# A nanobody against a Streptomyces TauD/TfdA family dioxygenase

The starting design is a nanobody that lies against a largely helical patch of a Streptomyces TauD/TfdA family dioxygenase, using all three CDRs and part of its framework. Structures and outcomes here are computed, so every change in binding is a prediction rather than a measurement.

Target: MGELPKTPQAHEAHILDGHPTNGTLMLVADLLGSLTGYQDEKAGALFHDVHPVRGEEARIENSGSVAFDFHTENVHHPLRPDYLGLLCLRQDHDQIAATRVSSVRDALPLLTDDEVAELRKPQFHSLYPTSFTRNTTGPRPSAGPHPVIFGPADRPFMRFNSHNTQGDHPQARAALRSLATALERVCRDLVLAPGDLVVLDNHVVVHGRTAFTPRYDGQDRWLRRFYSLRSAPLWAQRMMRHPRVLPAMTEIRGVV

Starting nanobody: EVQLVESGGGLVQPGGSLRLSCAASGGSSDTKNMGWFRQAPGKEREFVAAIKTSIGATAYADSVKGRFTISADNSKNTAYLQMNSLKPEDTAVYYCAKIRSVDSYDWGQGTLVTVSS

Here is the predicted structure of the unmutated complex.
């Protein structure tokens, strides 16, 4: 077994090229669907290194000191991943940072019928992250209108981001706040140890992270993330320049 | 205005079982959207279980999954909490709630459950 290098302190591509875990993670992702990257995200990388980055303490994903609230991964994207995986390579120094997970199916009984009805209406918008809007001008684009809860009444799916999903009307916004509170009440905190892998159904489970204290000493918390997509529609396949990487949103927006 | 009356609390040994009942009466006394919460001494009230009977959906706090079962009988306007494999940390006052919204509940008076040797 190869030694694990120090936790990166900056954005470094290809740190673990050839690492034995890449084959294992690809097998897991390909059992679920197909290991998939997004051109707009980390230059289309298939595996992401998630760790604190010095000087980016204000960017939630790259911070340790700020909790990361519940979200659907790539909530804005029409082909958002069906599954995401998180492999813990290194815990934070205090071993307290938790991956938080919460299922819409556990939250549903805490919502009234009226609240669920509002969440099922196509009256919500999810903002694109800036990485998905580079080289554009004008207002920050959003996906929508879309429902937040969808699918069968007794086996619902969810599309929700605490920061980027907004309701179009006061009643939609109130229902969204109710959902956020319900998700908090039924969530699980998973303190991942080195070697632990969690795989999430991105249409059922939102995830987040509790705060921790990074030290920027090569021993900070380090997760590897991957995405799996069951299938890409033919229109998307025709636009892909790499067999596993979806094209940039600037190429997609006119088609979808 | 709805009135909720809990019953079935008491003293039980670890590993034992209790069944709590919550009878609803008065105004909107249906049991379509009910929950159970509990409050241990010196702690805040915490979620235990909820049921939405229209679709048969239930939810449980992680600490009670597999041991507790919520149910409701709409013909009797009564919700139940079956508590099995009880542990000392389950000791609390258990409150029934009718869920009006995530932040709006009609509460019962509570029933004490003590799990002790």
């Amino acid at each position: 077994m190869g030694e694990l290098p120090k936790t990166p302190q900056a954005h470094e591509a290809h740190i673990l090229d050839g690492h034995p875990t890449n084959g294992t993670l690809m097998l897991v992702a390909d059992l679920l669907g197909s290991l998939t990257g997004y051109q707009d995200e980390k230059a289309g990388a298939l595996f992401h290194d998630v760790h604190p980055v010095r000087g980016e303490e204000a960017r939630i994903e790259n911070s340790g000191s700020v909790a990361f609230d519940f979200h659907t991964e790539n909530v804005h994207h029409p082909l958002r991943p069906d599954y995401l995986g998180l492999l813990c390579l290194r815990q934070d120094h205090d071993q307290i940072a938790a991956t938080r997970v919460s299922s819409v199916r556990d939250a549903l009984p805490l919502l009234t019928d009226d609240e669920v009805a509002e969440l099922r209406k196509p009256q919500f918008h999810s903002l694109y992250p800036t990485s998905f809007t580079r080289n554009t001008t004008g207002p920050r684009p959003s996906a929508g209108p879309h429902p937040v809860i969808f699918g069968p009444a007794d086996r619902p799916f969810m599309r929700f981001n605490s920061h980027n999903t907004q309701g179009d009307h006061p009643q939609a916004r109130a229902a969204l706040r109710s959902l956020a509170t319900a998700l908090e009440r039924v969530c699980r905190d998973l303190v991942l140890a080195p070697g632990d892998l969690v795989v999430l159904d991105n249409h059922v489970v939102v995830h987040g992270r509790t705060a921790f204290t990074p030290r920027y000493d090569g021993q900070d918390r380090w997760l590897r993330r991957f995405y799996s997509l069951r299938s890409a529609p033919l229109w998307a396949q025709r636009m892909m320049r790499h067999p596993r990487v979806l094209p940039a949103m600037t190429e997609i927006r006119g088609v979808v | 205005e709805v009135q909720l009356v809990e019953s079935g609390g008491g003293l039980v040994q670890p590993g034992g079982s209790l069944r709590l009942s919550c009878a609803a009466s008065g105004g909107s006394s249906d049991t379509k959207n009910m929950g159970w919460f509990r409050q241990a001494p010196g702690k805040e009230r915490e979620f235990v279980a909820a049921i939405k009977t229209s679709i048969g959906a239930t939810a449980y706090a992680d600490s009670v999954k597999g041991r507790f079962t919520i149910s409701a009988d709409n013909s009797k306007n009564t919700a139940y909490l079956q508590m099995n494999s009880l542990k000392p940390e389950d000791t609390a006052v258990y409150y029934c709630a009718k869920i009006r919204s995530v932040d709006s509940y009609d509460w019962g008076q509570g029933t004490l459950v003590t799990v002790s040797s």

Numbering runs sequentially along each chain, not by an antibody scheme. The binder's F47, A50, K52, A59 and I99 gather around target P109 and L110. Binder K52, D62 and K65 form salt bridges with target D113, R188 and D106, respectively. In CDR3, V102 rests on target S178 and T181, and Y105 hydrogen-bonds to target R185.

## The edge at target T112 and E115

Step 1, S28D+N33R+S101R, is predicted to boost binding. In CDR1, residue 33 trades a hydrogen bond to the backbone of target P109 for packing against target T112, while residue 28 has no lasting contact before or after. In CDR3, S101 only grazed the target, whereas the longer, positive arginine forms a salt bridge with target E115.

Elsewhere, binder A57 and V102 gain packing, and F47, A50 and Y105 lose some. The new charge pair plausibly helps, but the three swaps cannot be separated. All carry forward into the baseline, the best design so far.

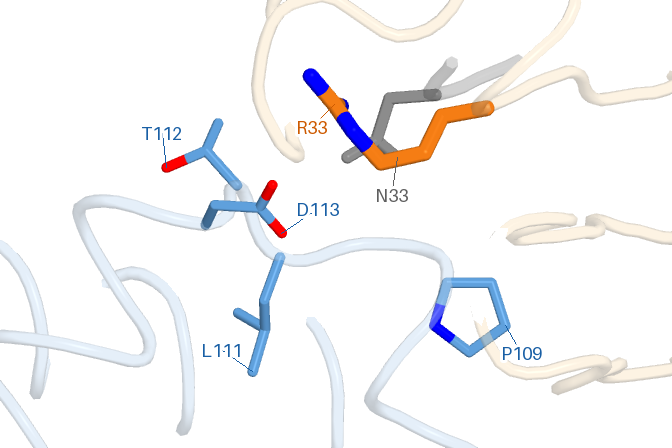
N33R beside target P109, L111, T112 and D113, with the old side chain gray, the new one orange and target residues blue. Dashes in these pictures mark polar contacts in a single prediction; a bond that most other predictions lack is treated as absent in the text.

## Between target P109 and R185

Step 2, R33Q+Y105A, underperforms badly in silico. The baseline's R33 lies against target T112 and its Y105 hydrogen-bonds to target R185. Glutamine is shorter than arginine and neutral, and alanine has no hydroxyl. The variant cannot be placed reliably on the target, so its contacts are unknown, and it is dropped.

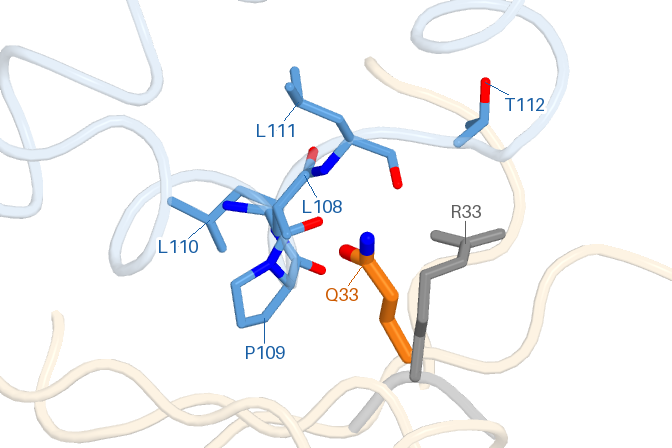
R33Q, laid onto the baseline pose, beside target residues L108 to T112.

With A57D+I99P+Y105L in step 3, the modelled interaction gets much weaker. No dependable complex emerges, and the baseline stands. In CDR2, A57 had touched target L108 and P109, nonpolar company that may suit a carboxylate poorly. I99 only brushed target P109 and L110, but proline could reshape CDR3. Leucine also removes the hydrogen bond to target R185, at a cost this step cannot establish.

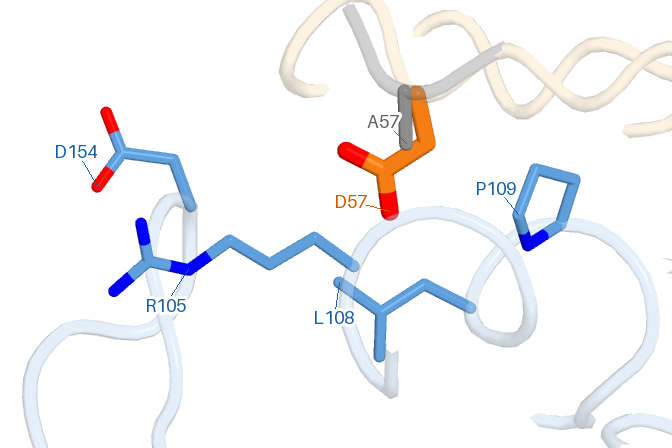
A57D, superimposed on the baseline pose, near target R105, L108, P109 and D154.

Step 4 makes R33N+I51M+Y105L and is expected to reduce affinity sharply. It removes the arginine lying on target T112 and the tyrosine bonded to target R185, and alters a CDR2 residue that scarcely reaches target P109. Asparagine worked as a backbone partner in the starting design, yet this combination has no trustworthy placement. The contacts do not single out a cause, and nothing is kept.

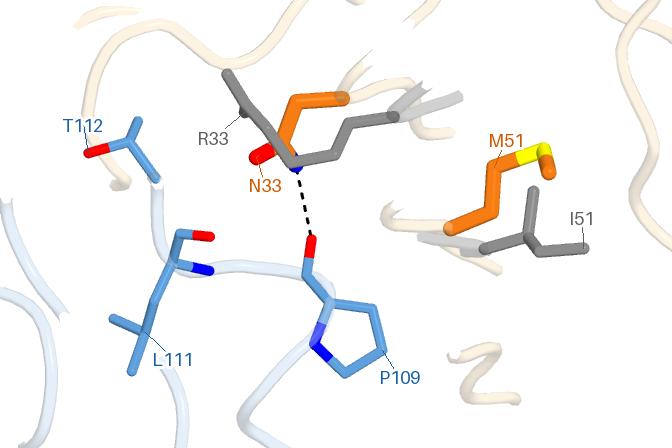
R33N and I51M with target P109, L111 and T112.

In step 5, R33Y+I99F is predicted to diminish binding greatly. Aromatic rings replace the flexible arginine at target T112 and the isoleucine skimming target P109 and L110. They may be awkward to fit there, though with no credible bound structure that remains a guess. The baseline is unchanged.

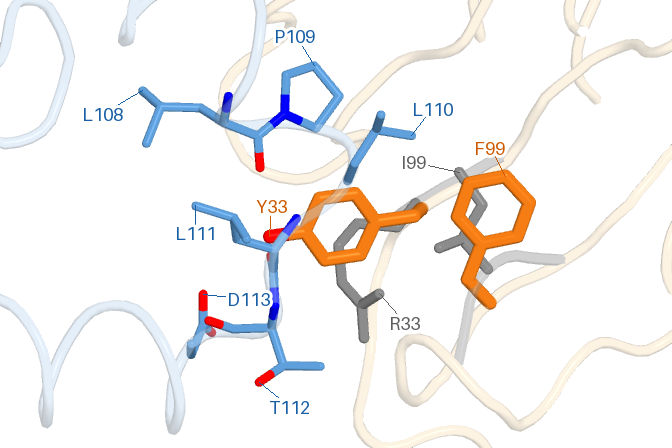
R33Y and I99F, overlaid on the baseline pose, along target residues L108 to D113.

Step 6, R100K+D103S, underperforms in silico by a wide margin. Within CDR3, R100 hardly met target T112 and lysine preserves its charge, whereas serine cannot replace the salt bridge from D103 to target R185. That makes the lost acid the likelier culprit, but the swaps are not isolated and the variant's position is uncertain. Both are discarded.

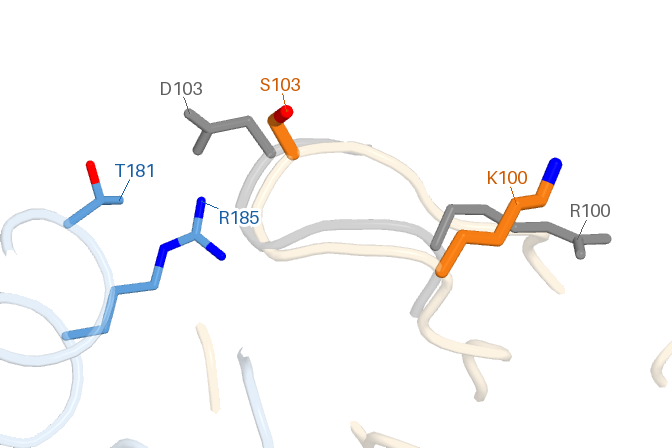
D103S and R100K with target T181 and R185.

## The CDR2 and CDR3 flanks

The modelled interaction becomes far weaker with A57V+I99F, step 7. Both swaps add nonpolar bulk, one where alanine met target L108 and P109, the other where isoleucine lightly touched target P109 and L110. Phenylalanine at binder position 99 has now appeared twice without a convincing complex, which casts suspicion on it without proving the case. Neither swap stays.

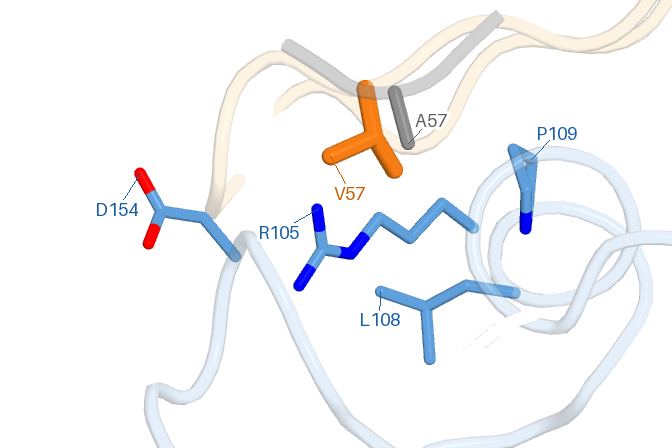
A57V near target R105, L108, P109 and D154.

Step 8 brings I55Y+Y105D, which is expected to reduce affinity severely. Binder I55 had leaned on target L108 and D154, where a tyrosine may be too large. Aspartate might seem a natural partner for target R185, but it has much less reach than the tyrosine it replaces. No reliable arrangement is available to check either idea, and the baseline holds.

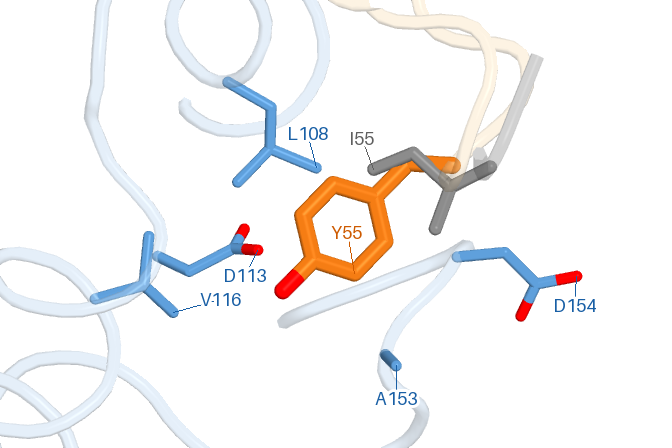
I55Y, placed on the baseline pose, among target L108, D113, V116, A153 and D154.

For step 9, I55P+A59L+D103N, the prediction is greatly diminished binding. Proline constrains the CDR2 backbone where isoleucine met target L108 and D154. Leucine may crowd the spot where binder A59 touched target D106 and P109, and asparagine removes the charge paired with target R185. Any of these could explain why the variant finds no clear seat, and it is set aside.

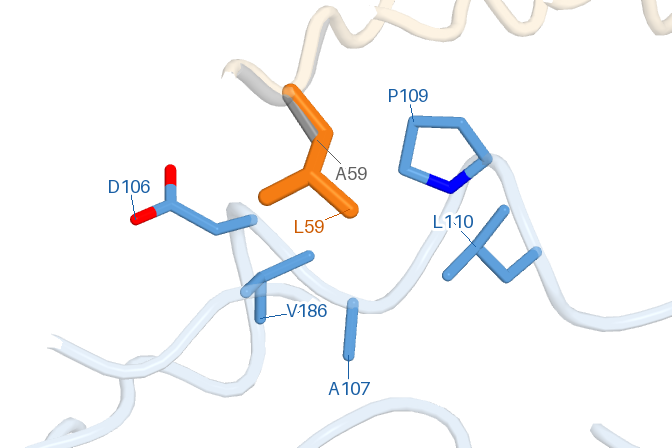
A59L, laid onto the baseline pose, near target D106, A107, P109, L110 and V186.

R33H+A57Y+Y105Q, step 10, heavily underperforms the baseline in silico. It shortens the side chains reaching target T112 and R185 and puts a large ring where alanine adjoined target L108 and P109. Crowding is conceivable, but the bound geometry is unresolved. None of the swaps is retained.

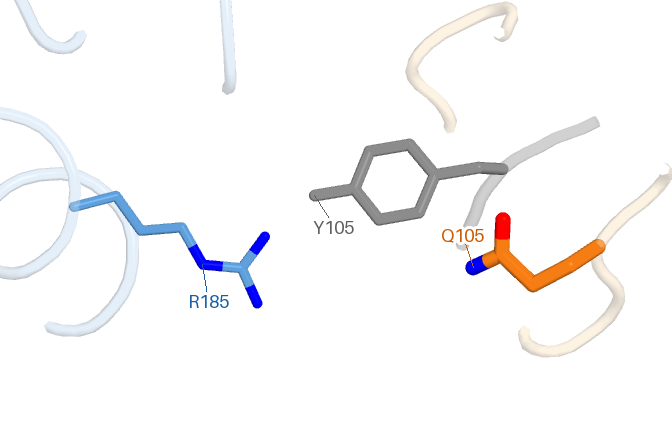
Y105Q, superimposed on the baseline pose, beside target R185.

Step 11 combines R33W+A57K+V102A, and the modelled interaction weakens drastically. Binder V102 had nestled among target L110, S178, T181 and A182, a space alanine would probably underfill. Tryptophan meanwhile adds bulk near target T112, and lysine brings charge toward target L108 and P109. Without a dependable complex the blame cannot be divided, and the baseline remains.

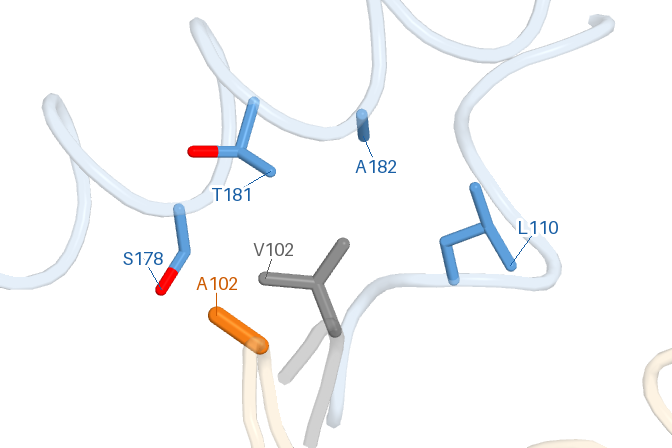
V102A, overlaid on the baseline pose, among target L110, S178, T181 and A182.

Step 12 combines I55S+Y105L and is expected to enhance affinity. Neither new side chain holds a steady contact, so binder residue 55 gives up target L108 and D154, and residue 105 loses its hydrogen bond to target R185. The gains come elsewhere: framework F37 now lies against target R185, and binder F47 and A59 meet target L110. Binder A57, A59 and V102 let go of target L108, D106 and A182, respectively.

Smaller side chains on the flanks may let the framework settle closer, though that is an inference. Both swaps join the baseline. Y105L also appeared in steps 3 and 4, a reminder that a losing combination does not condemn each of its members.

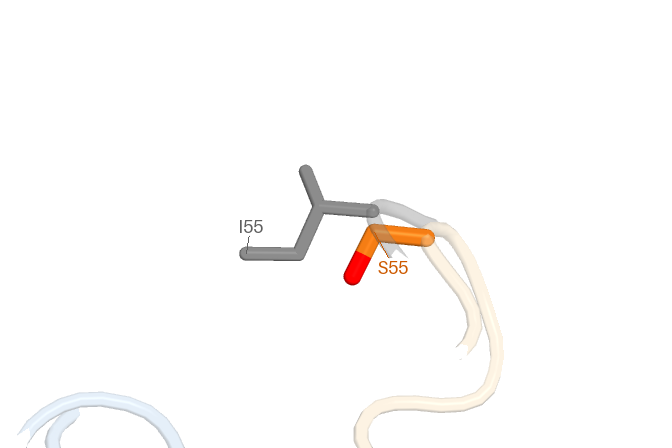
I55S, with the old binder laid onto the new pose and no target residue close enough to draw.

## Around target P109 and L110

Step 13, K52R+A57V+A59P, is predicted to diminish binding. Arginine keeps the lysine's contacts with target P109, L111 and D113, and adds packing on target L108 and V116 and a hydrogen bond to the L108 backbone. Valine extends to target L108 and D154, while proline exchanges target L110 for D106 and P109.

However, the nanobody shifts: its F37 and F47 both leave target R185, and F47 also leaves target L110. The richer CDR2 interface seems not to repay that lost framework packing, so the baseline stays.

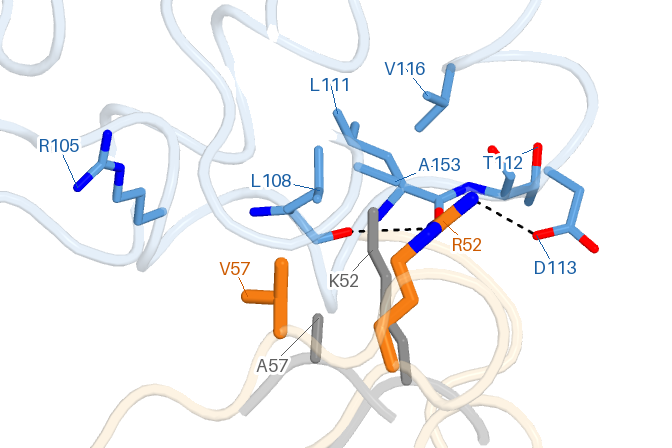
K52R and A57V, with the old binder laid onto the new pose, near target residues including L108, L111, D113 and V116.

With R33V+A59H in step 14, expected affinity falls steeply. Valine probably cannot match the arginine's reach to target T112, and histidine may be too bulky where alanine sat against target L110. The variant has no well-defined placement to confirm either, and it is not kept.

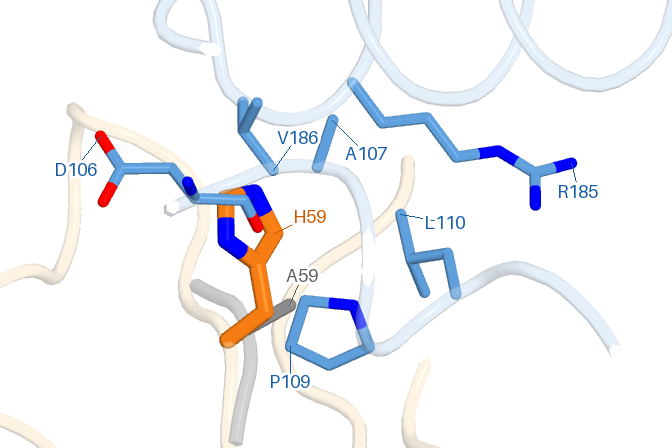
A59H, placed on the baseline pose, near target D106, A107, P109, L110, R185 and V186.

## The whole interface

The best design carries S28D+N33R+I55S+S101R+Y105L, from steps 1 and 12. It far outperforms the starting design in silico, and its interface is predicted with confidence.

Final nanobody: EVQLVESGGGLVQPGGSLRLSCAASGGDSDTKRMGWFRQAPGKEREFVAAIKTSSGATAYADSVKGRFTISADNSKNTAYLQMNSLKPEDTAVYYCAKIRRVDSLDWGQGTLVTVSS

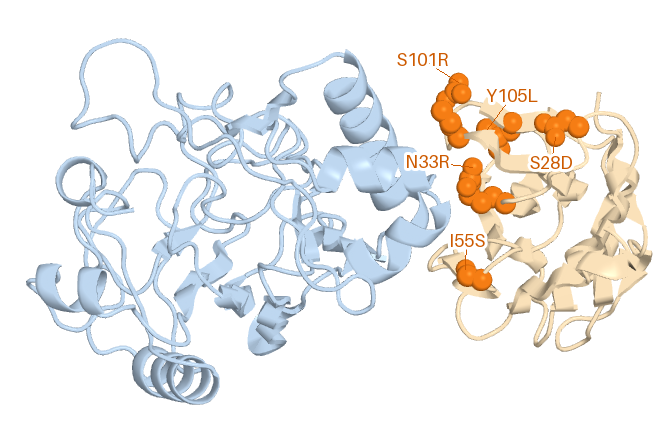
The final complex, with the target pale blue, the binder pale orange and side chains that differ from the start as orange spheres.

The predictions favor a binder that covers target P109, L110 and R185 with nonpolar side chains: small alanines at 57 and 59, aromatic F37 and F47 in the framework, and V102, which also touches target S178 and T181 and makes a backbone hydrogen bond with target R185. Charged residues line this core. Binder K52 pairs with target D113 and bonds to the backbone of target L111, K65 pairs with target D106, D62 rests against target R188, and a long R33 reaches target T112. Binder R101 and D103 are reasonable to keep, although their earlier salt bridges are not among the final design's steady contacts.

On the flanks, the predictions prefer serine at 55 together with leucine at 105, even though neither grips the target. They disfavor the combinations that replace binder R33, I99 or D103, enlarge A57 or A59, or shrink V102, with the caution that none of these swaps is tested alone. They also argue against gaining CDR2 contacts at the price of pulling the framework phenylalanines off target L110 and R185.